# Grease and Charge on a Carrier Protein: An Antibody, Edited Step by Step

The target is a phosphopantetheine-binding protein from Streptomyces, from a family whose members carry a phosphopantetheine arm on a conserved serine. The site studied here poses a mixed chemical problem. Nonpolar and aromatic residues such as Phe28, Leu35, Ile38, Val54, Phe57 and Tyr58 offer grease to bury, but charged residues sit among them: Asp26 and Asp42 are acidic, Arg39 and Arg55 basic. A binder has to cover the first group without leaving the second unanswered.

Target sequence: MTALVKEISELWGEYLDGCEVGADDDFFALGGNSLIGIRIIDRVTRDYGVELSVRDFYLAQTPARVAELIEQGRAQR

The binder is an antibody Fv, with a heavy chain (HC) and a light chain (LC). Residue numbers simply count along each chain as shown, not by an antibody numbering scheme.

Starting design: VH: DVQLQQSGAELVRPGASVKLSCKASGYTFTIPIFHWVKQTPVHGLEWIGAIDPELDRTAYSQKFKGKATKTADKSSSTAYMELRSLTSEDSAVYYCTISDVDTFTPRYWGQGTLVTVSS VL: DIVMTQSPKSMSMSVGERVTLSCKASENIRSYLSWYQQKPEQSPKLLIYGASNRYTGVPDRFTGSGSATDFTLTLSSVQAEDLADYYCGQTIGLLLTFGAGTKLELK

Predicted structure:
Amino acid sequence: MTALVKEISELWGEYLDGCEVGADDDFFALGGNSLIGIRIIDRVTRDYGVELSVRDFYLAQTPARVAELIEQGRAQR
Amino acid sequence: DVQLQQSGAELVRPGASVKLSCKASGYTFTIPIFHWVKQTPVHGLEWIGAIDPELDRTAYSQKFKGKATKTADKSSSTAYMELRSLTSEDSAVYYCTISDVDTFTPRYWGQGTLVTVSS
Amino acid sequence: DIVMTQSPKSMSMSVGERVTLSCKASENIRSYLSWYQQKPEQSPKLLIYGASNRYTGVPDRFTGSGSATDFTLTLSSVQAEDLADYYCGQTIGLLLTFGAGTKLELK
């Protein structure tokens, strides 16, 4: 759980020009946009086997919430 | 019956500013997203930007950063756009349109507001 | 920013002909693409959302298809009332980007 949140926060930093990303930082407040979001969604599918929708990603906002979605997607497999 | 009622036509001088409004009613969206779109014969439909007043988010086209400022009043479901430092290239019809987070698709369009900038 | 490239720029058709319009995205937009019809002096009108779903009241002669970067709008049998400009637009999150449009004229 905590390890996944850290991994997602680091993933976001890769796409947000080296921003230090905290577990509760809002993706869009950090300068993210929906195109960057799609690239992250693709990485989540590749690395965790869970495909997130743009709607769910837009609503999740934070690495902690995205990690919850990933765990939910794994549990439903 | 979803309606987007836009403010009336504007005739303004170069260098002035104008503030356009778009009042939405009759929708059932939980998170409405308002978009502003410019139309000219030369460029067709050009997206200016969007505002999500529920989650307090905005986005702007790179072309219109610095030209346009968007605000919204959540309680009255009204989106606003201010265009500043007007030139003749800003003469256009300006549309508002509304989407939701389920499809992100603009479904309902206002009637358009004609802005004419003349010296 | 995403670039949406529409082709052709214009075409003239006879009633009853089949028409195919192309829209290409500069990046993968999955199926977050919509098609709009705009008649002279009117606001744009949604035809297709999610690449292939007809909006309410749109005749079944309009068919959208494609995904990722390549999309088409097909009219199986053009009617006189279909004289309009047609735009595609990507609709991902807050972003909205239109193509330059295709003008459909009837002979």

Structures and binding effects alike were computed from models, and none has been tested at the bench.

In the starting model, HC Arg57 paired with the target's Asp26, HC Asp102 with Arg55, LC Glu27 with Arg39, and LC Arg30 with Asp42 and Glu51. HC Leu55, Val101 and Phe104 and LC Leu94 all lay against Tyr58. Each trial below was built on the current lead, the best design up to that point.

## HC R57H / HC V101W

Where HC R57H/V101W was made, in CDR-H2 and CDR-H3, this binder's predicted affinity slipped sharply, and the starting design remained the current lead. Arg57 had formed a salt bridge with the target's Asp26, hydrogen bonded to the backbone of Tyr58, and touched Phe28, Tyr58 and Gln61. Val101 had rested on Tyr58. The variant could not be placed with confidence, so its new contacts can't be read. Histidine is smaller than arginine and often uncharged, which may have cost the Asp26 pairing, but the much bulkier Trp101 could equally be to blame.

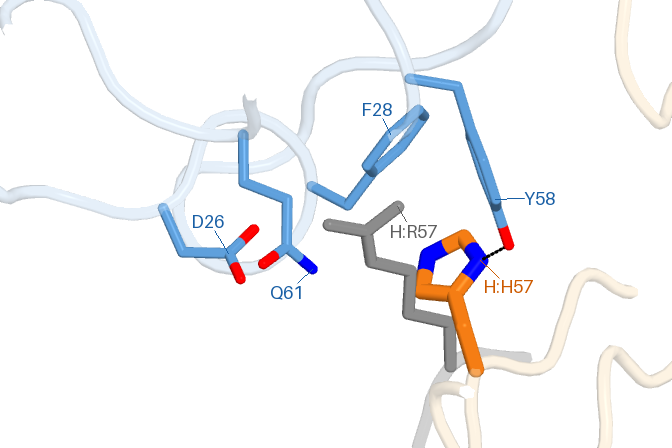
HC R57H, with the old side chain in gray, the new one in orange, and the target's Asp26, Phe28, Tyr58 and Gln61 in blue. Each close-up shows one of several predicted models, with close polar atoms joined by dashes; a bond that most other predictions lack is treated as absent in the text.

## HC D102E / LC L95I

The variant HC D102E / LC L95I, with one change in CDR-H3 and one in CDR-L3, had a predicted target affinity similar to that of the current lead, which stayed in place. Asp102 had formed a salt bridge with the target's Arg55, and Glu102 kept it while also touching that arginine's side chain. Leu95 had sat against Ser34 and Leu35; Ile95 met Asn33 and Leu35 instead. Both substitutions kept the character of the original residue, negative in one case and nonpolar in the other, which probably explains the small effect.

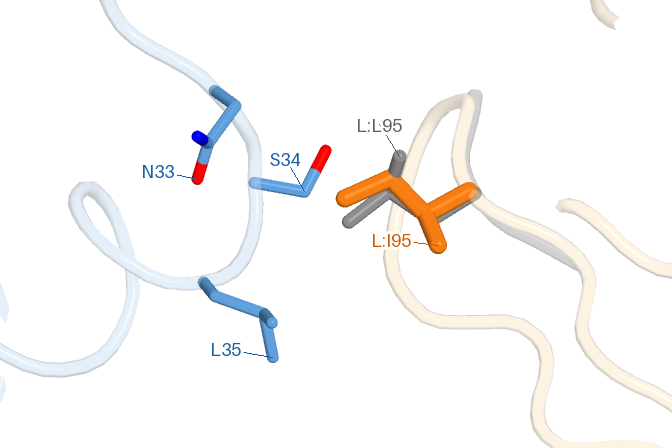
LC L95I beside the target's Asn33, Ser34 and Leu35.

## HC D102W / LC R30L

HC D102W / LC R30L, in CDR-H3 and CDR-L1, left the binder's modeled hold on the target far looser than the current lead's, so the lead was unchanged. Asp102 had paired with the target's Arg55. LC Arg30 had done several jobs: salt bridges with Asp42 and Glu51, a hydrogen bond to the backbone of Leu52, and contact with Ile38. No trustworthy placement emerged for the variant. Both substitutions swapped a charged side chain for an uncharged one, a likely reason for the drop, though the two losses can't be weighed separately.

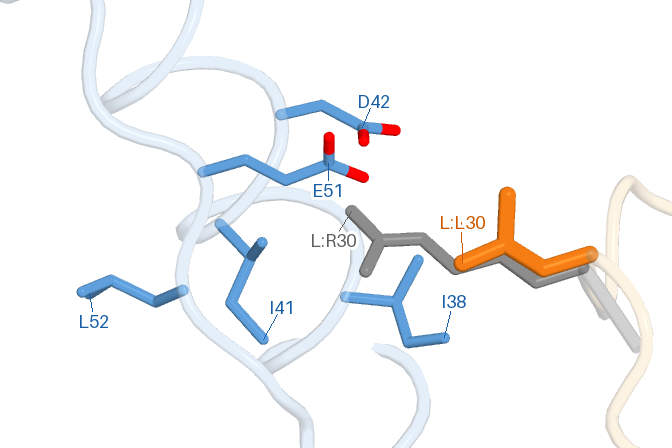
LC R30L laid onto the earlier design's pose, near the target's Ile38, Ile41, Asp42, Glu51 and Leu52.

## LC R30T / LC Y32F

For LC R30T/Y32F, two changes in CDR-L1, the predicted direction of binding was sharply downward, and the current lead held. Arg30 was again the residue linked to the target's Asp42 and Glu51, while Tyr32 lay against Val54. The model gave no dependable position for the new side chains. Threonine is short and uncharged, so it could not have replaced arginine's salt bridges. Phenylalanine keeps tyrosine's ring and loses only the hydroxyl, which looks like the milder change, but this trial did not test it alone.

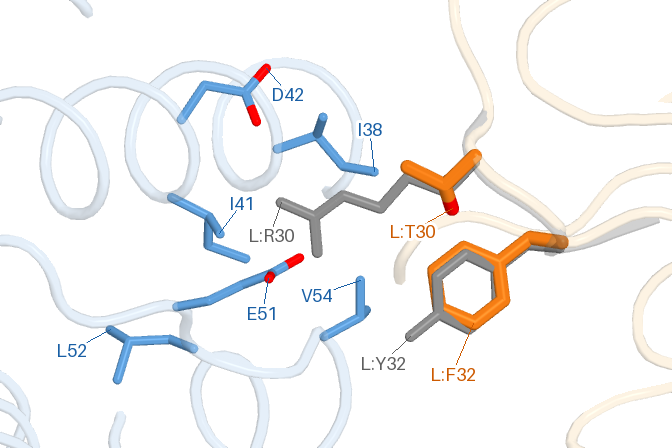
LC R30T and Y32F laid onto the earlier design's pose, near the target's Ile38, Ile41, Asp42, Glu51, Leu52 and Val54.

## LC I92V / LC G93Q

The modeling gave reason to expect that LC I92V/G93Q, neighboring changes in CDR-L3, would make binding to the target much weaker. The current lead was kept. Ile92 had touched the target's Ser34, Ile38 and Val54, and its backbone had hydrogen bonded to Ser34. Gly93, with no side chain, had made only slight contact with Ser34 and Val54. The variant's pose was too uncertain to interpret. One possible reason is that glutamine brought a polar group to a largely nonpolar area, but the loss of bulk at position 92 came with it.

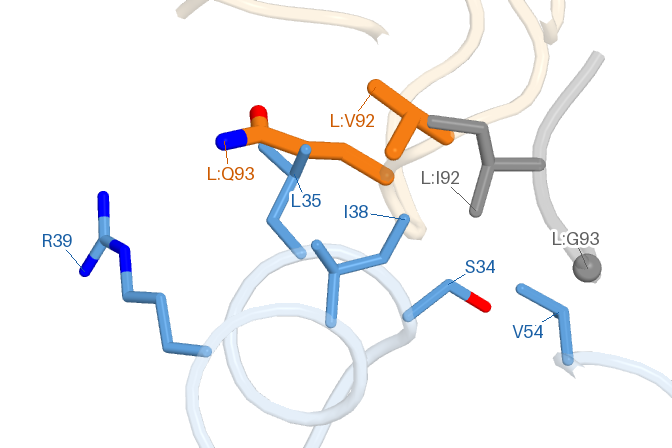
LC I92V and G93Q laid onto the earlier design's pose, near the target's Ser34, Leu35, Ile38, Arg39 and Val54.

## HC R57L / LC L94F

Where HC R57L / LC L94F was made, in CDR-H2 and CDR-L3, the binder's computed affinity fell a long way, and the current lead did not change. Arg57 had been paired with the target's Asp26 and had also touched Phe28, Tyr58 and Gln61. LC Leu94 had rested on Tyr58. The new arrangement was not modeled with confidence. Leucine can supply grease but no charge, so Asp26 probably lost its partner. Whether the larger Phe94 did harm as well is unresolved.

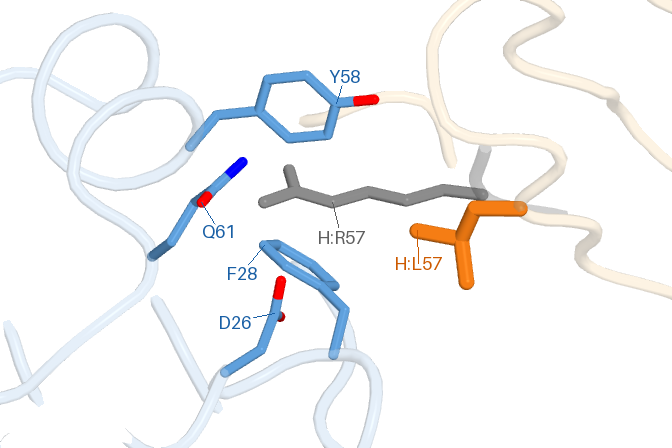
HC R57L laid onto the earlier design's pose, near the target's Asp26, Phe28, Tyr58 and Gln61.

## HC L55I / LC L94V

The variant HC L55I / LC L94V, in CDR-H2 and CDR-L3, had a predicted target affinity far lower than the current lead's, so the lead stayed. Both original leucines had lain against the target's Tyr58. The replacements are nonpolar too, yet no reliable pose came back. Both are branched close to the backbone, and valine is also smaller, so the fit against Tyr58 may have suffered. The contacts alone do not explain so large a drop.

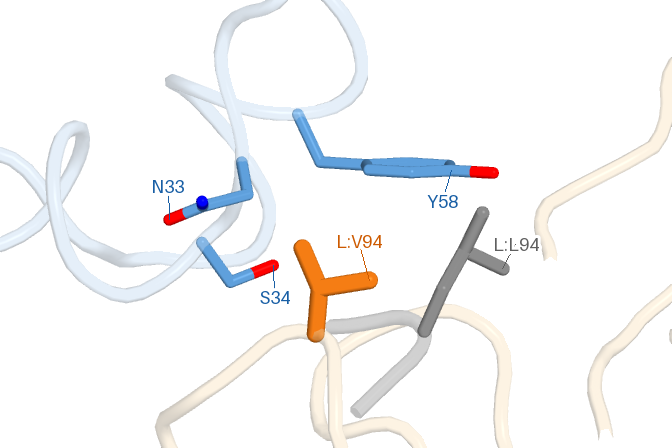
LC L94V laid onto the earlier design's pose, near the target's Asn33, Ser34 and Tyr58.

## HC L55V / HC D102L

HC L55V/D102L, in CDR-H2 and CDR-H3, left the binder's predicted grip on the target much looser than the current lead's, and the lead was retained. Leu55 had covered part of the target's Tyr58, and Asp102 had held Arg55 through a salt bridge. The variant's placement was not credible enough to list new contacts. Leucine at position 102 cannot offer Arg55 a negative charge, which is a probable contributor; the smaller Val55 may be another.

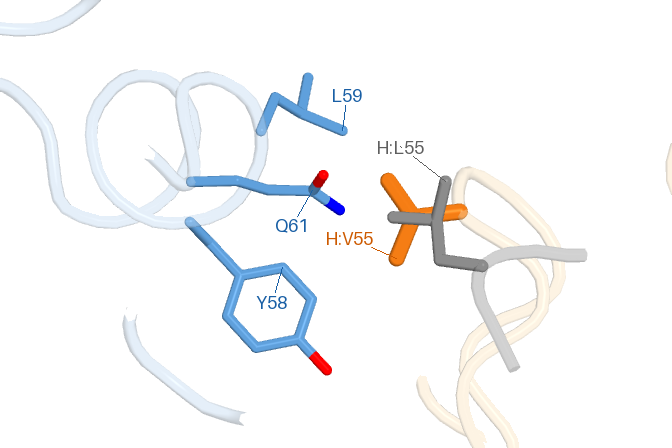
HC L55V beside the target's Tyr58, Leu59 and Gln61.

## HC R57K / HC F104Q

For HC R57K/F104Q, in CDR-H2 and CDR-H3, the expected direction of binding was downward, plainly but not drastically, and the current lead stood. Here the pose could be read. Lys57 kept the salt bridge with the target's Asp26 and hydrogen bonded to Gln61, but lost arginine's contacts with Phe28 and Tyr58 and its bond to the Tyr58 backbone. Phe104 had covered Val54, Arg55 and Tyr58; Gln104 made only marginal contact with Val54. LC Arg30 also lost its salt bridge with Glu51. Less nonpolar coverage, from both substitutions together, is the likeliest reason.

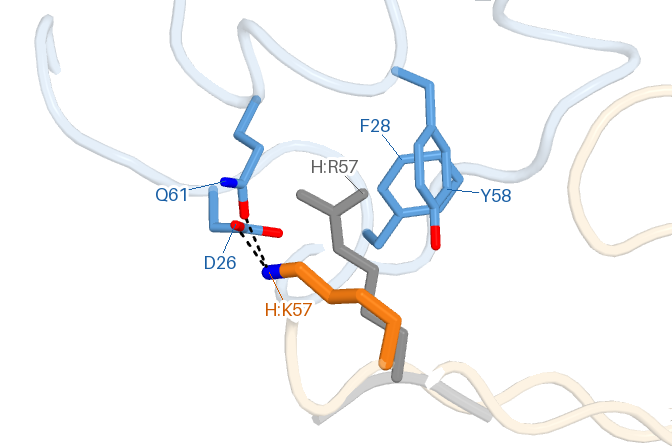
HC R57K beside the target's Asp26, Phe28, Tyr58 and Gln61.

## LC R30H / LC G93F

There was reason to expect, from the models, that LC R30H/G93F, in CDR-L1 and CDR-L3, would make binding to the target stronger. This variant became the current lead. His30 gave up arginine's salt bridges but hydrogen bonded to the target's Asp42. Where Gly93 had made only slight contact, Phe93 reached Phe28, Ser34, Gly37, Val54, Phe57 and Tyr58. LC Leu95 lost its contact with Leu35. The large nonpolar surface covered by Phe93 is a plausible source of the gain, although the trial did not separate it from His30.

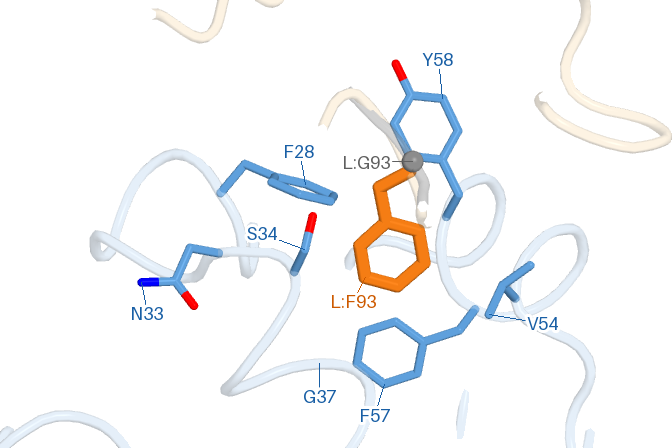
LC G93F beside the target's Phe28, Asn33, Ser34, Gly37, Val54, Phe57 and Tyr58.

## HC L55E / LC Y32F

Where HC L55E / LC Y32F was made, in CDR-H2 and CDR-L1, the binder's predicted affinity slipped, and the lead carrying His30 and Phe93 was kept. Leu55 had rested on the target's Tyr58; Glu55 touched Leu59 and hydrogen bonded to Gln61 instead. In this lead, LC Tyr32 lay against Val54 and hydrogen bonded to its backbone. Phe32 kept the Val54 contact and added Ile38, but lost that bond. Giving up a nonpolar contact on Tyr58 and a hydrogen bond at Val54 may together account for the decline.

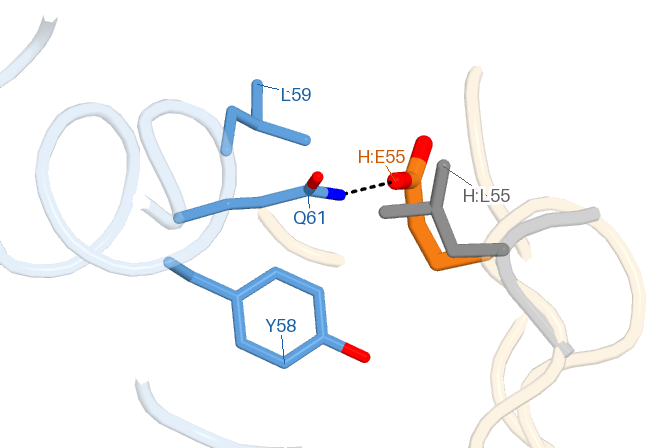
HC L55E beside the target's Tyr58, Leu59 and Gln61.

## LC Y32H / LC L95D

The variant LC Y32H/L95D, in CDR-L1 and CDR-L3, had a predicted target affinity higher than that of the current lead, and it took over as the lead. His32 still touched the target's Val54 but lost tyrosine's hydrogen bond to the backbone there. Leu95 had only touched Ser34. Asp95 touched Asn33 and Ser34, and hydrogen bonded both to Ser34 and to its backbone. LC Ile2 gained contact with Ser34 and LC Glu27 with Arg39, while LC Ile92 lost its backbone bond to Ser34. A polar residue facing polar Ser34 is a reasonable explanation, though His32 arrived in the same trial.

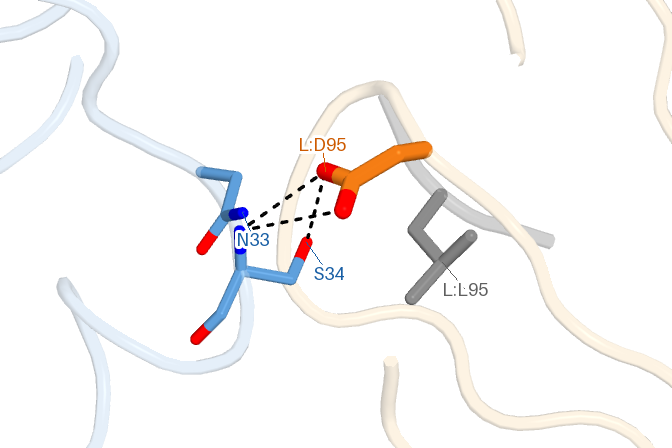
LC L95D beside the target's Asn33 and Ser34.

## LC H32Y / LC F93M

LC H32Y/F93M, in CDR-L1 and CDR-L3, left the modeled hold on the target about as it was, so the current lead was not replaced. Tyr32 touched the target's Ile38 as well as Val54. Met93 kept most of Phe93's contacts, losing only Tyr58, and its backbone kept the hydrogen bond to Ser34. Small gains by LC Leu94 and Asp95 came with lost contacts at LC Ile2 and Glu27. Methionine is also large and nonpolar, which probably let it stand in for phenylalanine.

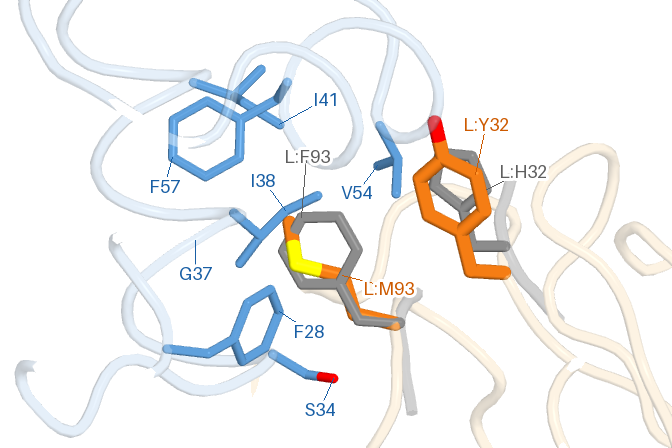
LC F93M and H32Y beside the target's Phe28, Ser34, Gly37, Ile38, Ile41, Val54 and Phe57.

## HC D102I / LC D95Q

For HC D102I / LC D95Q, in CDR-H3 and CDR-L3, the predicted direction of binding was steeply downward, and the current lead remained. Asp102 had paired with the target's Arg55, and LC Asp95 had hydrogen bonded to Ser34. The model offered no firm pose for the variant. Isoleucine leaves Arg55 without a negative partner, a likely part of the loss. Glutamine can still hydrogen bond, but it is longer than aspartate and uncharged; its share is unknown.

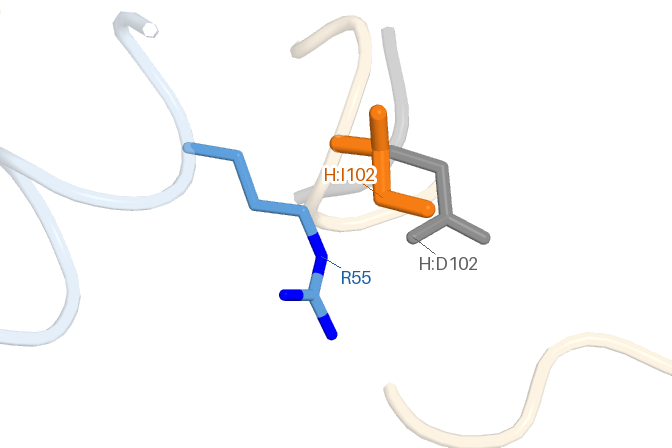
HC D102I laid onto the earlier design's pose, near the target's Arg55.

## HC F104L / LC H30S

The models gave reason to expect that HC F104L / LC H30S, in CDR-H3 and CDR-L1, would make binding to the target far weaker, and the lead was unchanged. Phe104 had covered the target's Val54 and Tyr58. LC His30 had touched Ile38 and hydrogen bonded to Asp42. No pose could be trusted for the replacements. Both are smaller than the residues they replaced, and leucine lacks phenylalanine's aromatic ring, so reduced coverage is a fair guess at the cause.

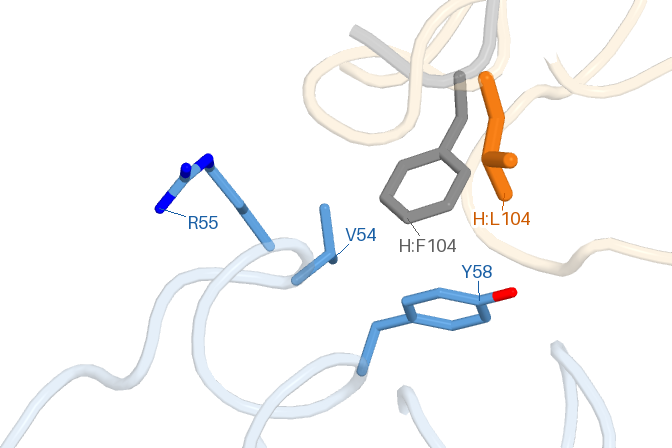
HC F104L laid onto the earlier design's pose, near the target's Val54, Arg55 and Tyr58.

## LC F93V / LC L94F

Where LC F93V/L94F was made, both in CDR-L3, the binder's computed affinity dropped severely, and the current lead was kept. Phe93 had spanned the target's Phe28, Ser34, Gly37, Val54, Phe57 and Tyr58, while Leu94 had rested on Tyr58. The variant's geometry came back unreliable. Valine is nonpolar but much smaller than phenylalanine, so it probably could not cover the same surface. The added bulk at position 94 may also have mattered.

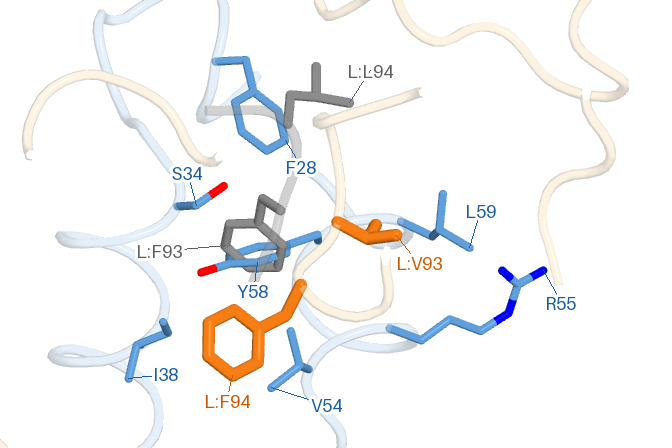
LC F93V and L94F beside the target's Phe28, Ser34, Ile38, Val54, Arg55, Tyr58 and Leu59.

## HC I33L / HC R57Y

The variant HC I33L/R57Y, in CDR-H1 and CDR-H2, had a predicted target affinity far below the current lead's, and the lead stayed. Ile33 had made only a glancing contact with the target's Tyr58, whereas Arg57 had its salt bridge with Asp26 and contacts across Phe28, Tyr58 and Gln61. The new side chains had no well-defined position. Tyrosine is large and aromatic but carries no positive charge for Asp26, which may be the main problem.

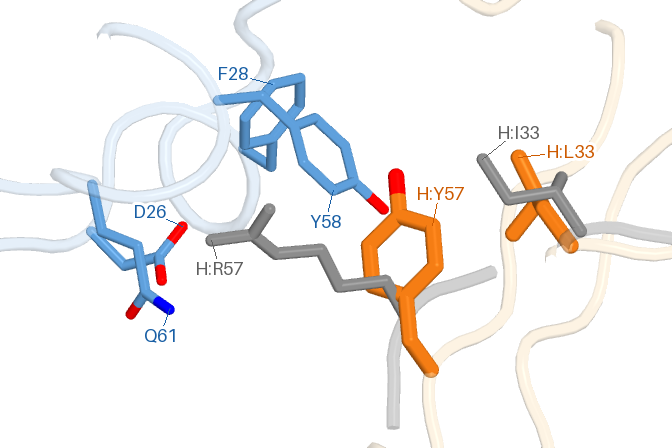
HC R57Y and I33L laid onto the earlier design's pose, near the target's Asp26, Phe28, Tyr58 and Gln61.

## HC F104I / LC F93Y

HC F104I / LC F93Y, in CDR-H3 and CDR-L3, left the predicted hold on the target far looser than the current lead's, and the lead did not move. The binder settled into a different pose. Ile104 met the target's Asn33 and Leu35 instead of Val54 and Tyr58, and Tyr93 kept Phe28, Ser34 and Tyr58 but lost Gly37, Val54 and Phe57. Tyrosine's added hydroxyl may sit poorly among nonpolar residues, but with the whole pose shifted, neither substitution can be singled out.

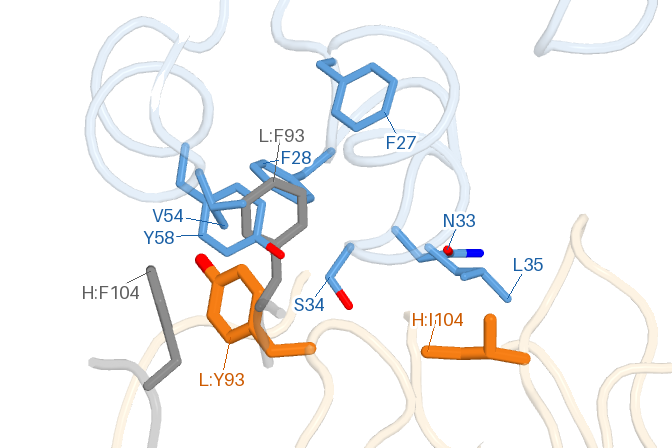
LC F93Y and HC F104I beside the target's Phe27, Phe28, Asn33, Ser34, Leu35, Val54 and Tyr58.

## The design that came out ahead

The overall best was the lead set by LC Y32H/L95D on top of LC R30H/G93F. It differs from the start at four light-chain positions, and its predicted binding is far stronger.

Final design: VH: DVQLQQSGAELVRPGASVKLSCKASGYTFTIPIFHWVKQTPVHGLEWIGAIDPELDRTAYSQKFKGKATKTADKSSSTAYMELRSLTSEDSAVYYCTISDVDTFTPRYWGQGTLVTVSS VL: DIVMTQSPKSMSMSVGERVTLSCKASENIHSHLSWYQQKPEQSPKLLIYGASNRYTGVPDRFTGSGSATDFTLTLSSVQAEDLADYYCGQTIFLDLTFGAGTKLELK

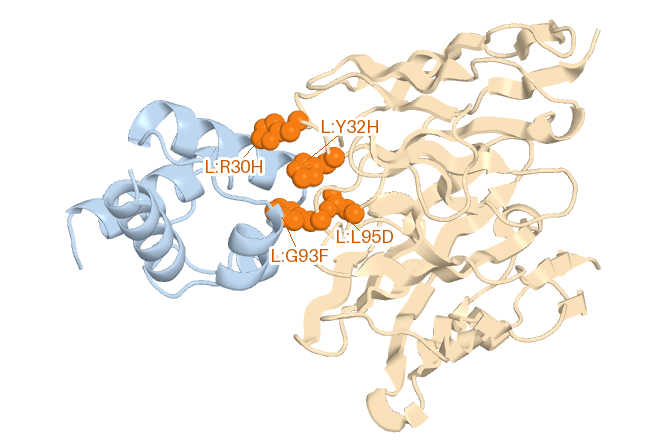
The whole final complex, with the target in pale blue, the binder in pale orange, and the side chains that differ from the start as orange spheres.

## What this target wants from a binder

The predictions favor a heavy chain that answers charge with charge. At HC 57, they favor arginine, which pairs with the target's Asp26 while also covering Phe28 and Tyr58. Lysine kept the charge but came with a plain loss, and histidine, leucine and tyrosine came with large ones. At HC 102, a negative side chain facing Arg55 looks important: glutamate did about as well as aspartate, while tryptophan, leucine and isoleucine all accompanied steep drops. Every one of these substitutions had a partner, so the pattern is suggestive, not proven.

Around Tyr58, the predictions favor keeping HC Leu55, HC Phe104 and LC Leu94. No replacement tried at these positions accompanied a gain, even when it was also nonpolar, but none was tested alone.

On the light chain, position 93 seems to want a large, nonpolar side chain. Phenylalanine and methionine scored alike in paired trials, while glutamine, valine and tyrosine appeared in much weaker variants. LC 95 tolerated leucine or isoleucine, but aspartate, hydrogen bonded to Ser34, appeared in the best design; glutamine did not hold up in its one trial. At LC 30, histidine and arginine both engaged Asp42, and the better design carried histidine. Leucine, threonine and serine there all came with large losses. LC 32 looks more forgiving, accepting histidine or tyrosine against Val54.

What to avoid, by these predictions, is removing the charges that face Asp26 and Arg55, shrinking the side chain at LC 93, or assuming that one greasy residue can replace another around Tyr58.